Engineer: The target is a gamma-glutamylcyclotransferase AIG2-like domain-containing protein from Candidatus Pelagibacterales. Its site spans helices, strands and loops, and the starting design is a 67-residue minibinder.

Target sequence: MLYFAYGSNLHQKQMKRRCKNSKYIGCYTLKNFKLSFRNYYLGGGVADIEKKQNSFVLGAIYKITKGDEKKLDVYENYPVTYIKKYFTLNGTKVMYYYMPKKTKHFPPSKRYLNIIIQGYKDCGYRDSLIVISKNKKIKVK

Starting binder: MNLNDEGLTREERRELTRIRAAQFLHLLALGGEPEAAAALEELQRDPEITEVEIELDDGIVIRFVIR

A model of the two together, with the target as the first chain:
């Protein structure tokens, strides 16, 4: 089955460690969804997505086995913390986890954020030029 | 591989790159970086911006070229 990861499982090495039979298919920008971090537990905000017109979520699509799905269900505390929904990509169903309880935003821990940042780098690295800059942390031209 | 890139015109690829730069800035802003929130507002306000450059805490610089 196809699985859309938008949180820590964007990190390809981590996904492979959690789901040894998973196959990375590619990065995907999902239209009309927004990313949020929700207050769920004392460890910081956890990633969630919900429908939002004119918003976008960067994720990775993996092909996973039923055994992989069972492992992910444990990690996501399915069906309590996260439950499942589907979208269609080129006639194929893609599963994603989402939080049914839409609590207000709470920032992620630095460790969790850095895992997601690495996942974004894994997705965007092929299309990006890397330049070491000593001047500004973030520049816009 | 980026699954959105197939069959895009140059203008559509430029827009996708802008979306991805915005998503990276948004992630950092959600993580509490005020500079990222300000940069995201600037990117959204000005369609003539052609480049977003982000230096990460590990010293790696990510550059989005929007052309």
């Amino acid at each position: 089955m196809l699985y859309f990861a938008y949180g820590s499982n964007l990190h390809q090495k981590q996904m492979k460690r959690r789901c040894k039979n998973s196959k990375y298919i590619g990065c995907y920008t999902l239209k009309n969804f927004k990313l949020s971090f929700r207050n769920y537990y004392l460890g910081g905000g956890v990633a969630d997505i919900e429908k939002k017109q004119n918003s976008f979520v960067l994720g990775a699509i993996y092909k996973i086995t039923k055994g992989d799905e069972k492992k992910l269900d444990v990690y996501e505390n399915y069906p309590v913390t996260y439950i499942k929904k589907y979208f269609t990509l080129n006639g194929t169903k893609v599963m994603y986890y989402y939080m049914p309880k839409k609590t207000k935003h709470f920032p992620p821990s630095k460790r969790y954020l850095n895992i997601i940042i690495q996942g974004y780098k894994d997705c965007g690295y092929r299309d990006s030029l890397i330049v070491i800059s000593k001047n500004k942390k973030i520049k816009v031209k | 591989m980026n699954l959105n890139d197939e069959g895009l015109t140059r203008e559509e690829r430029r827009e996708l790159t802008r979306i991805r730069a915005a998503q990276f800035l948004h992630l950092l802003a959600l993580g509490g970086e005020p500079e990222a929130a300000a940069a995201l507002e600037e990117l959204q306000r000005d369609p003539e911006i052609t480049e977003v450059e982000i230096e990460l805490d590990d010293g790696i610089v990510i550059r989005f070229v929007i052309r």

How do they meet?

Analyst: All structures and binding outcomes here are computational estimates, with nothing measured. The binder's N-terminal loop pairs with the target strand at C27. Its first helix lies against target F37, F56, I117 and Y120, and its first strand runs along the target's C-terminal tail.

Engineer: What does I19V/L30P/E33D do, in the first helix and the following loop?

Analyst: It is strongly disfavored by the calculation. Binder I19 originally rests on target F56, L30 on target L35, F37 and H105, and E33 grazes target K137. The variant has no reliable placement. Proline may disrupt the helix, but the mutations cannot be judged separately.

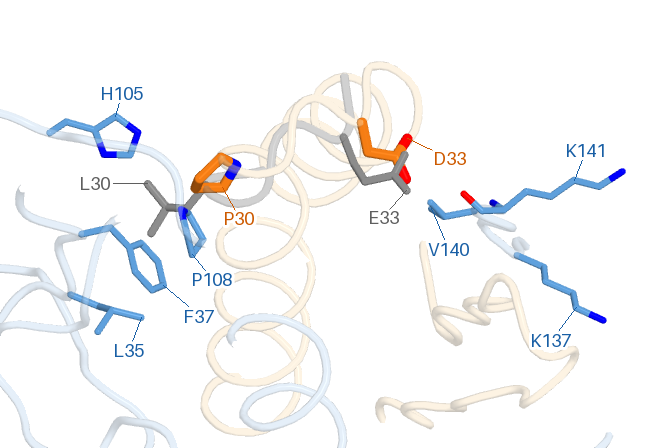
L30P and E33D near target L35, F37, H105 and K137, with old side chains gray, new ones orange and target residues blue. These views use one predicted model apiece and draw its polar contacts as dashes; only those that persist from model to model count as bonds in the text.

Engineer: And L30Y on the starting design?

Analyst: That is predicted to weaken binding. Tyrosine keeps target F37 and H105 and reaches P108 and L113, but gives up L35. Binder L27 also loses target L113 and I117, suggesting that the larger ring unsettles neighboring packing.

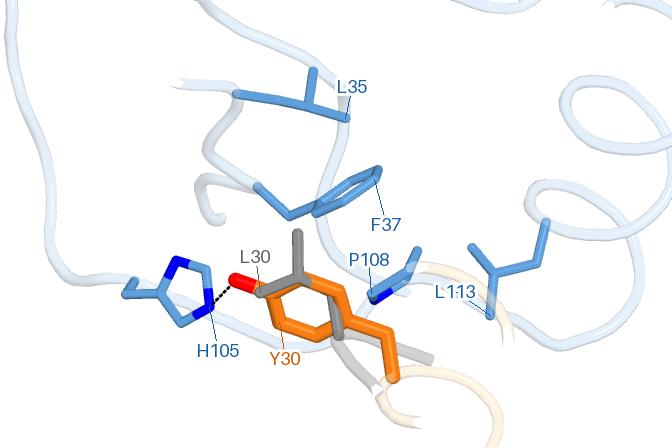
L30Y with target L35, F37, H105, P108 and L113.

Engineer: What about F24L, in the same helix?

Analyst: Predicted binding is about the same, so the starting design stays. Leucine retains target Y120 and adds Y125, while binder L16 and R20 lose target T29. The gains and losses may cancel.

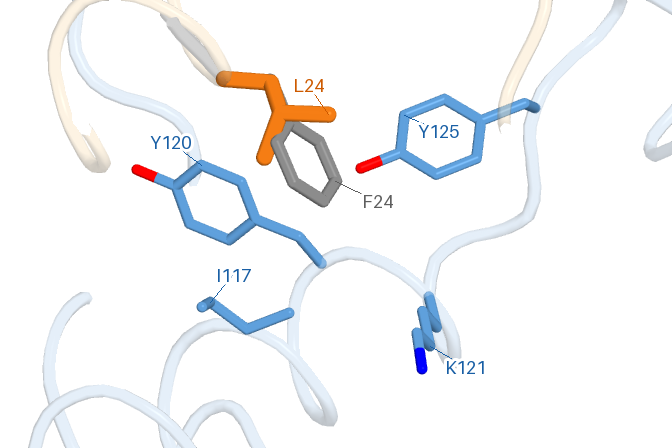
F24L with target I117, Y120, K121 and Y125.

Engineer: How does Q23A, next door, fare?

Analyst: It is predicted to improve binding and becomes the best design so far. Glutamine lay against target F56 and hydrogen-bonded to its backbone. Alanine instead touches target L58, and binder H26 gains a hydrogen bond to the backbone of target L35. A small, helix-friendly side chain may let the helix settle more snugly.

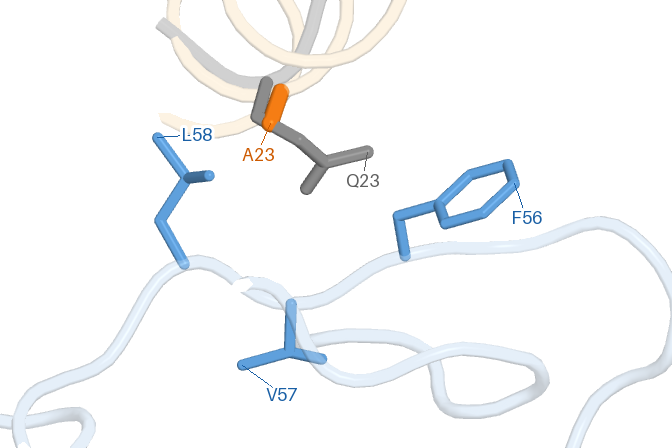
Q23A with target F56, V57 and L58.

Engineer: With Q23A carried forward, what does L30V do?

Analyst: The mutation is computed to be unfavorable. Valine still meets target F37 and H105, but the L35 contact and a backbone hydrogen bond to H105 disappear. Shorter than leucine and less suited to a helix, it probably cannot span this patch.

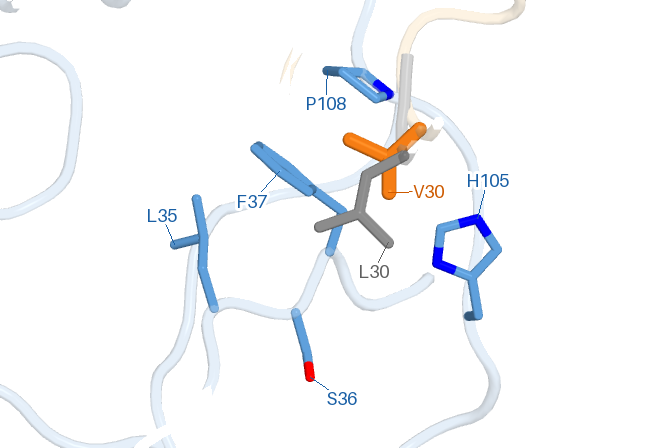
L30V with target L35, S36, F37, H105 and P108.

Engineer: What about M1R, at the N-terminus?

Analyst: The calculation favors it, so it joins Q23A. Both residues pair with target C27 through the backbone. Far along the binder, R63 and V65 gain backbone hydrogen bonds to target D127. The local contacts do not explain the preference for arginine.

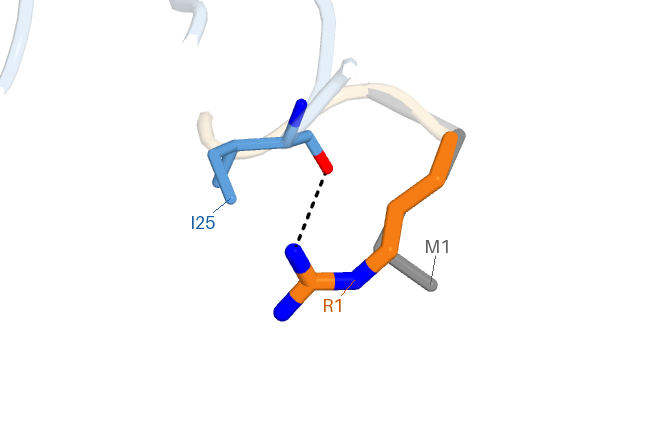
M1R beside target I25.

Engineer: And E33Q, in the loop after the first helix?

Analyst: It is predicted to impair binding. Neither residue holds a steady target contact. Binder E53 gains a salt bridge to target K139, but binder G59 and V61 lose backbone pairing with target I132 and I130. How removing the charge would cause that is unclear.

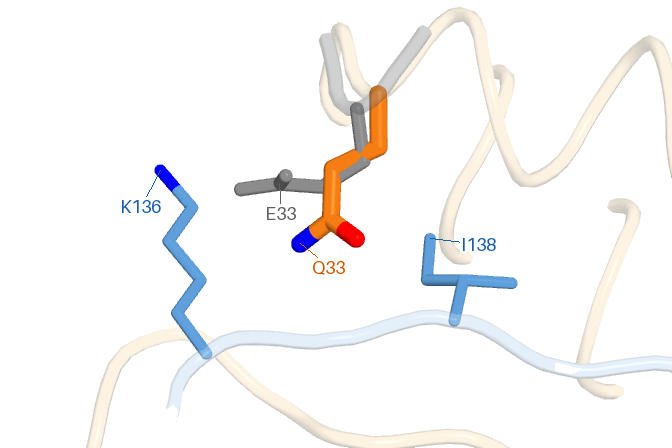
E33Q with target K136 and I138.

Engineer: How does F24L/E35L/E53W compare with the best design so far?

Analyst: The variant is disfavored by the calculation. Binder L24 keeps target Y120, and loop residue L35 settles against target I138. In the first strand, W53 keeps the backbone bond to target K139 and adds packing there and on I132. However, binder L28 loses target I117, and G59 its pairing with target I132. The added hydrophobic contact apparently does not compensate.

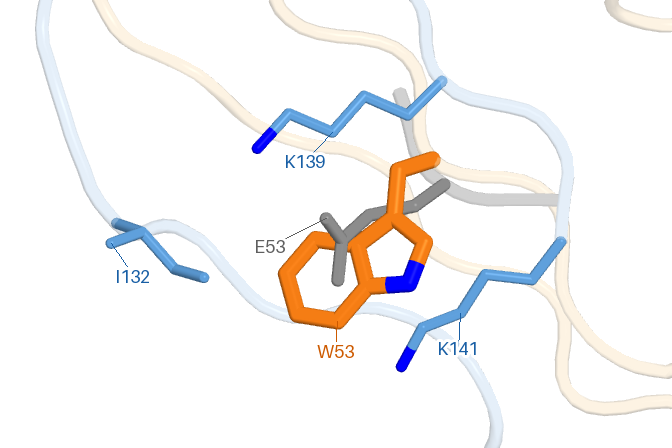
E53W with target I132, K139 and K141.

Engineer: What does L30V do now that M1R is present?

Analyst: Again it is predicted to weaken binding. Of leucine's target partners, L35, F37 and H105, valine retains only F37, and binder R63 loses backbone pairing with target D127 and S128. Valine and tyrosine both forfeit target L35, suggesting that leucine's shape matters.

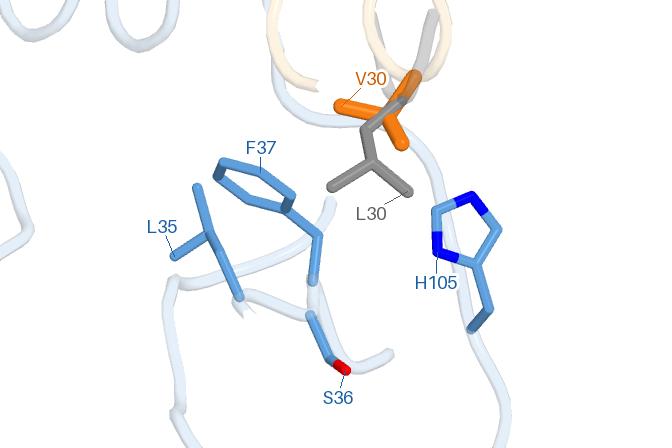
L30V with target L35, S36, F37 and H105.

Engineer: Take L27F/G31P/E55A, in the first helix and first strand.

Analyst: Together they are computed to be unfavorable. Binder F27 keeps leucine's partners and adds target L35, P31 presses on target P108 and L113, which glycine only grazed, and A55 retains target K137. Yet binder L28 loses target I117, and R63 its pairing with target S128. Proline strain or aromatic crowding is plausible, but neither is isolated.

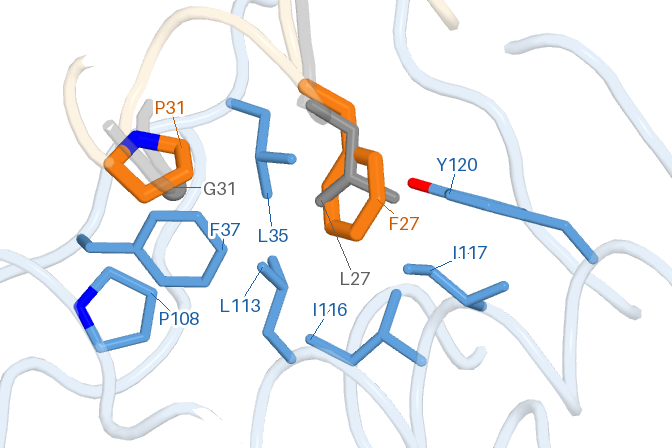
L27F and G31P with target L35, F37, P108, L113 and Y120.

Engineer: What about L3M, in the N-terminal loop?

Analyst: The calculation disfavors it. Methionine preserves leucine's contacts with target G26, Y28 and I61 and its backbone bond to C27, adding packing on I25 and C27. Meanwhile, binder G59, I60 and V61 lose contacts along the target strand around I130, so the cost may be indirect.

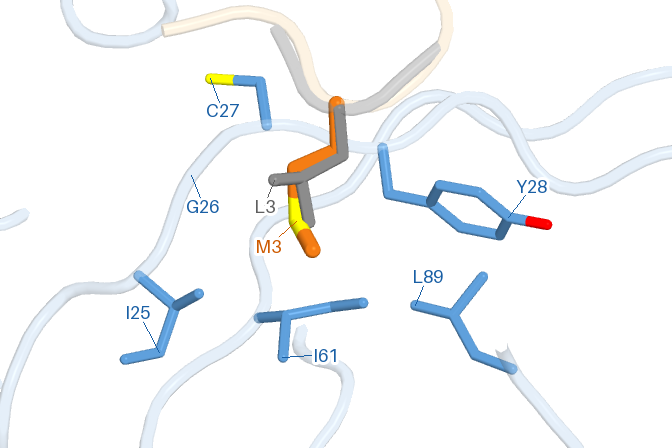
L3M with target I25, G26, C27, Y28 and I61.

Engineer: And the loop mutations N4D/E33Q/I49T?

Analyst: They are predicted to strengthen binding, and all are carried forward. Binder D4 keeps target Y28 and the bond to T29's backbone, while trading packing on T29 for another hydrogen bond, a natural role for a carboxylate. Binder Q33 now touches target L113, whereas T49 gives up isoleucine's contacts with target V140 and K141.

The pose shifts: binder T50 and E51 release target K141, while R1 bonds to target Y24 and N2 meets target Y125. No single mutation can take the credit, and E33Q alone was disfavored earlier.

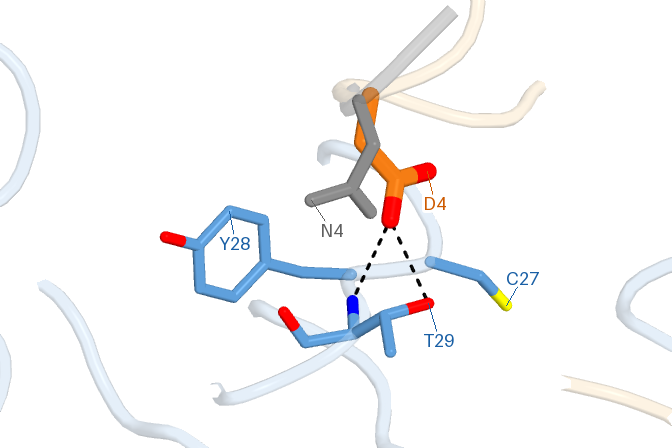
N4D with target C27, Y28 and T29.

Engineer: On this design, what does F24Y do?

Analyst: It is predicted to impair binding. Binder F24 now nestles among target I117, Y120 and L129. Tyrosine keeps Y120 but exchanges the others for target R126, perhaps because its hydroxyl suits that nonpolar patch poorly. Binder R1 also loses target Y24, and N2 loses target C123 and Y125.

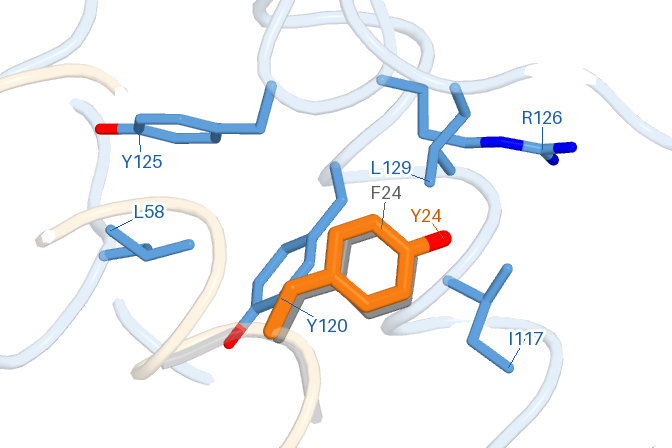
F24Y with target I117, Y120, R126 and L129.

Engineer: And F24L in this setting?

Analyst: Here it is strongly disfavored by the calculation. Leucine holds target Y120 but misses I117 and L129, and the same N-terminal contacts go. The mutation was neutral when F24 rested only on target Y120, so the shifted pose seems to depend on the ring's reach.

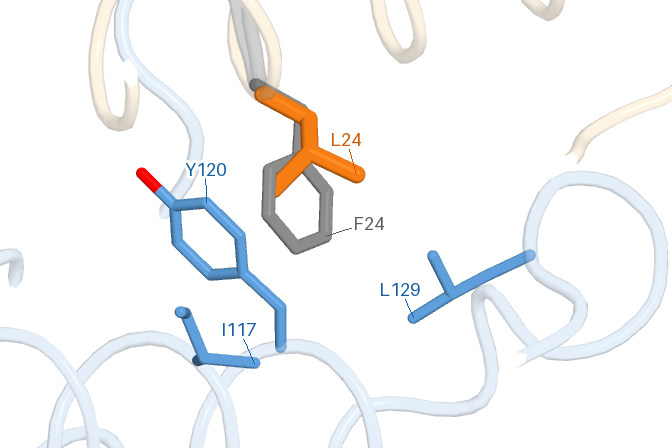
F24L with target I117, Y120 and L129.

Engineer: What about N2G/V61I/I62K, in the N-terminal loop and second strand?

Analyst: That variant is predicted to weaken binding greatly. Binder N2 had bonded to the backbone of target C123 and touched Y125, V61 had paired with target I132, and I62 had rested on target V131. The pose moves, and none of the replacements keeps a steady contact. Glycine's flexibility or lysine's charge beside a nonpolar partner could contribute, though the effects are inseparable.

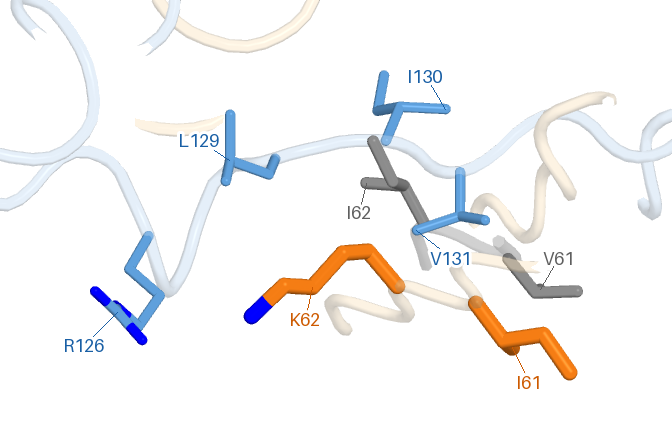
V61I and I62K with target R126, L129, I130 and V131, the old binder overlaid on the new pose.

Engineer: How does E55V, in the first strand, fare?

Analyst: Computed binding is essentially unchanged, and the mutation is not kept. Glutamate only brushes target K137 in this pose, and valine has no lasting partner, so the position appears peripheral.

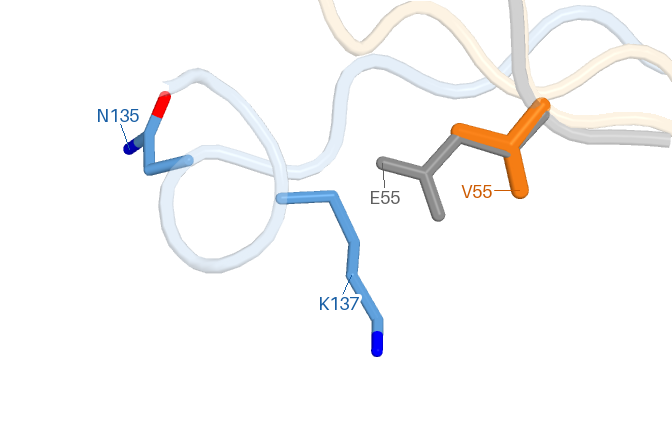
E55V with target N135 and K137.

Engineer: What does L3F do?

Analyst: It is computed to be unfavorable. Phenylalanine keeps leucine's contacts and reaches target L89, but binder R1 loses target Y24, and N2 loses target C123 and Y125. As with methionine, extra local packing comes with losses elsewhere, perhaps because a longer side chain changes how the binder sits.

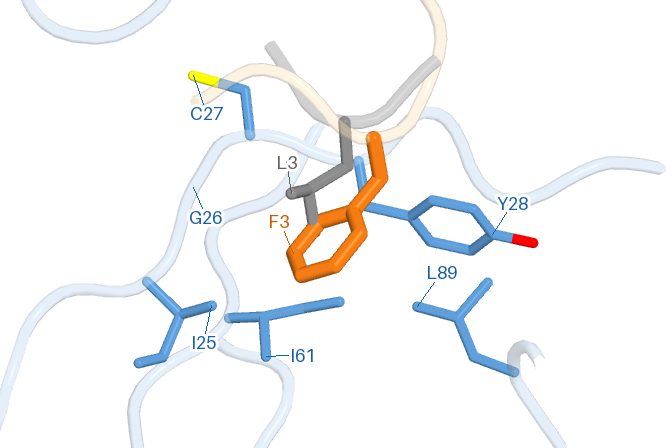
L3F with target I25, G26, Y28, I61 and L89.

Engineer: And L3E/L16Q/I19A, across the N-terminal loop and first helix?

Analyst: The combination is predicted to impair binding severely. Binder E3 loses leucine's packing and its backbone pairing with target C27, and the pose shifts. Binder position 16 grazes target D127 instead of T29, while A19 still touches target F56. A charge facing a hydrophobic patch is a likely cause, though it is not tested alone.

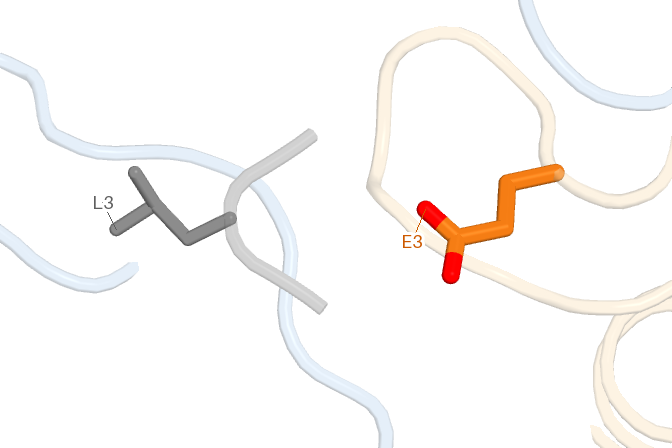
L3E, with the old binder overlaid on the new pose.

Engineer: Which design is best overall?

Analyst: The one carrying M1R/N4D/Q23A/E33Q/I49T, which is predicted to bind far better than the start, with a confidently modelled interface.

Final binder: RNLDDEGLTREERRELTRIRAAAFLHLLALGGQPEAAAALEELQRDPETTEVEIELDDGIVIRFVIR

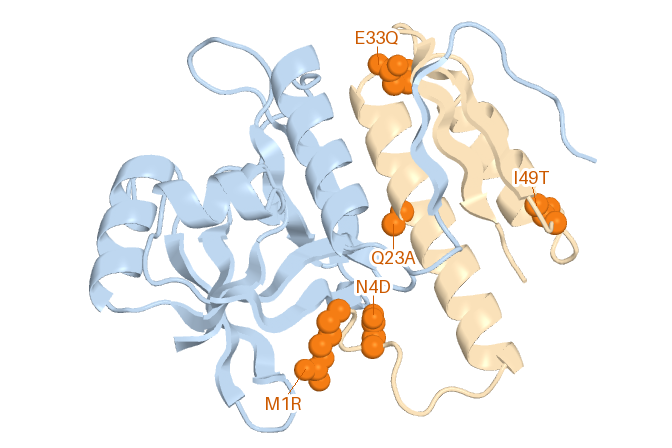
The whole final complex, with the target pale blue, the binder pale orange and side chains that differ from the start as orange spheres.

Engineer: So what does this target want from a binder?

Analyst: The predictions favor a hydrophobic helix face flanked by backbone pairing. In the binder's N-terminal loop, R1 and L3 pair with target C27, and leucine suits the patch at target I25, Y28 and I61. Binder N2 and D4 supply short polar groups for hydrogen bonds to target C123 and T29.

On the helix, the preference is for a small alanine at 23 against target L58, phenylalanine at 24 against target I117, Y120 and L129, and leucine at 30 across target L35, F37 and H105. Binder L27 fills the hydrophobic surface between them. The second strand pairs through V61, R63 and V65 with target I132, I130 and S128, while the starting contacts with the target's tail appear dispensable.

The predictions argue against methionine or phenylalanine at binder position 3, tyrosine or leucine at 24 in the final pose, and valine or tyrosine at 30. Helix prolines, glycine at 2 and charges at 3 or 62 also look risky, though they appear only in combinations. Added packing at one position is often disfavored when contacts elsewhere are lost with it.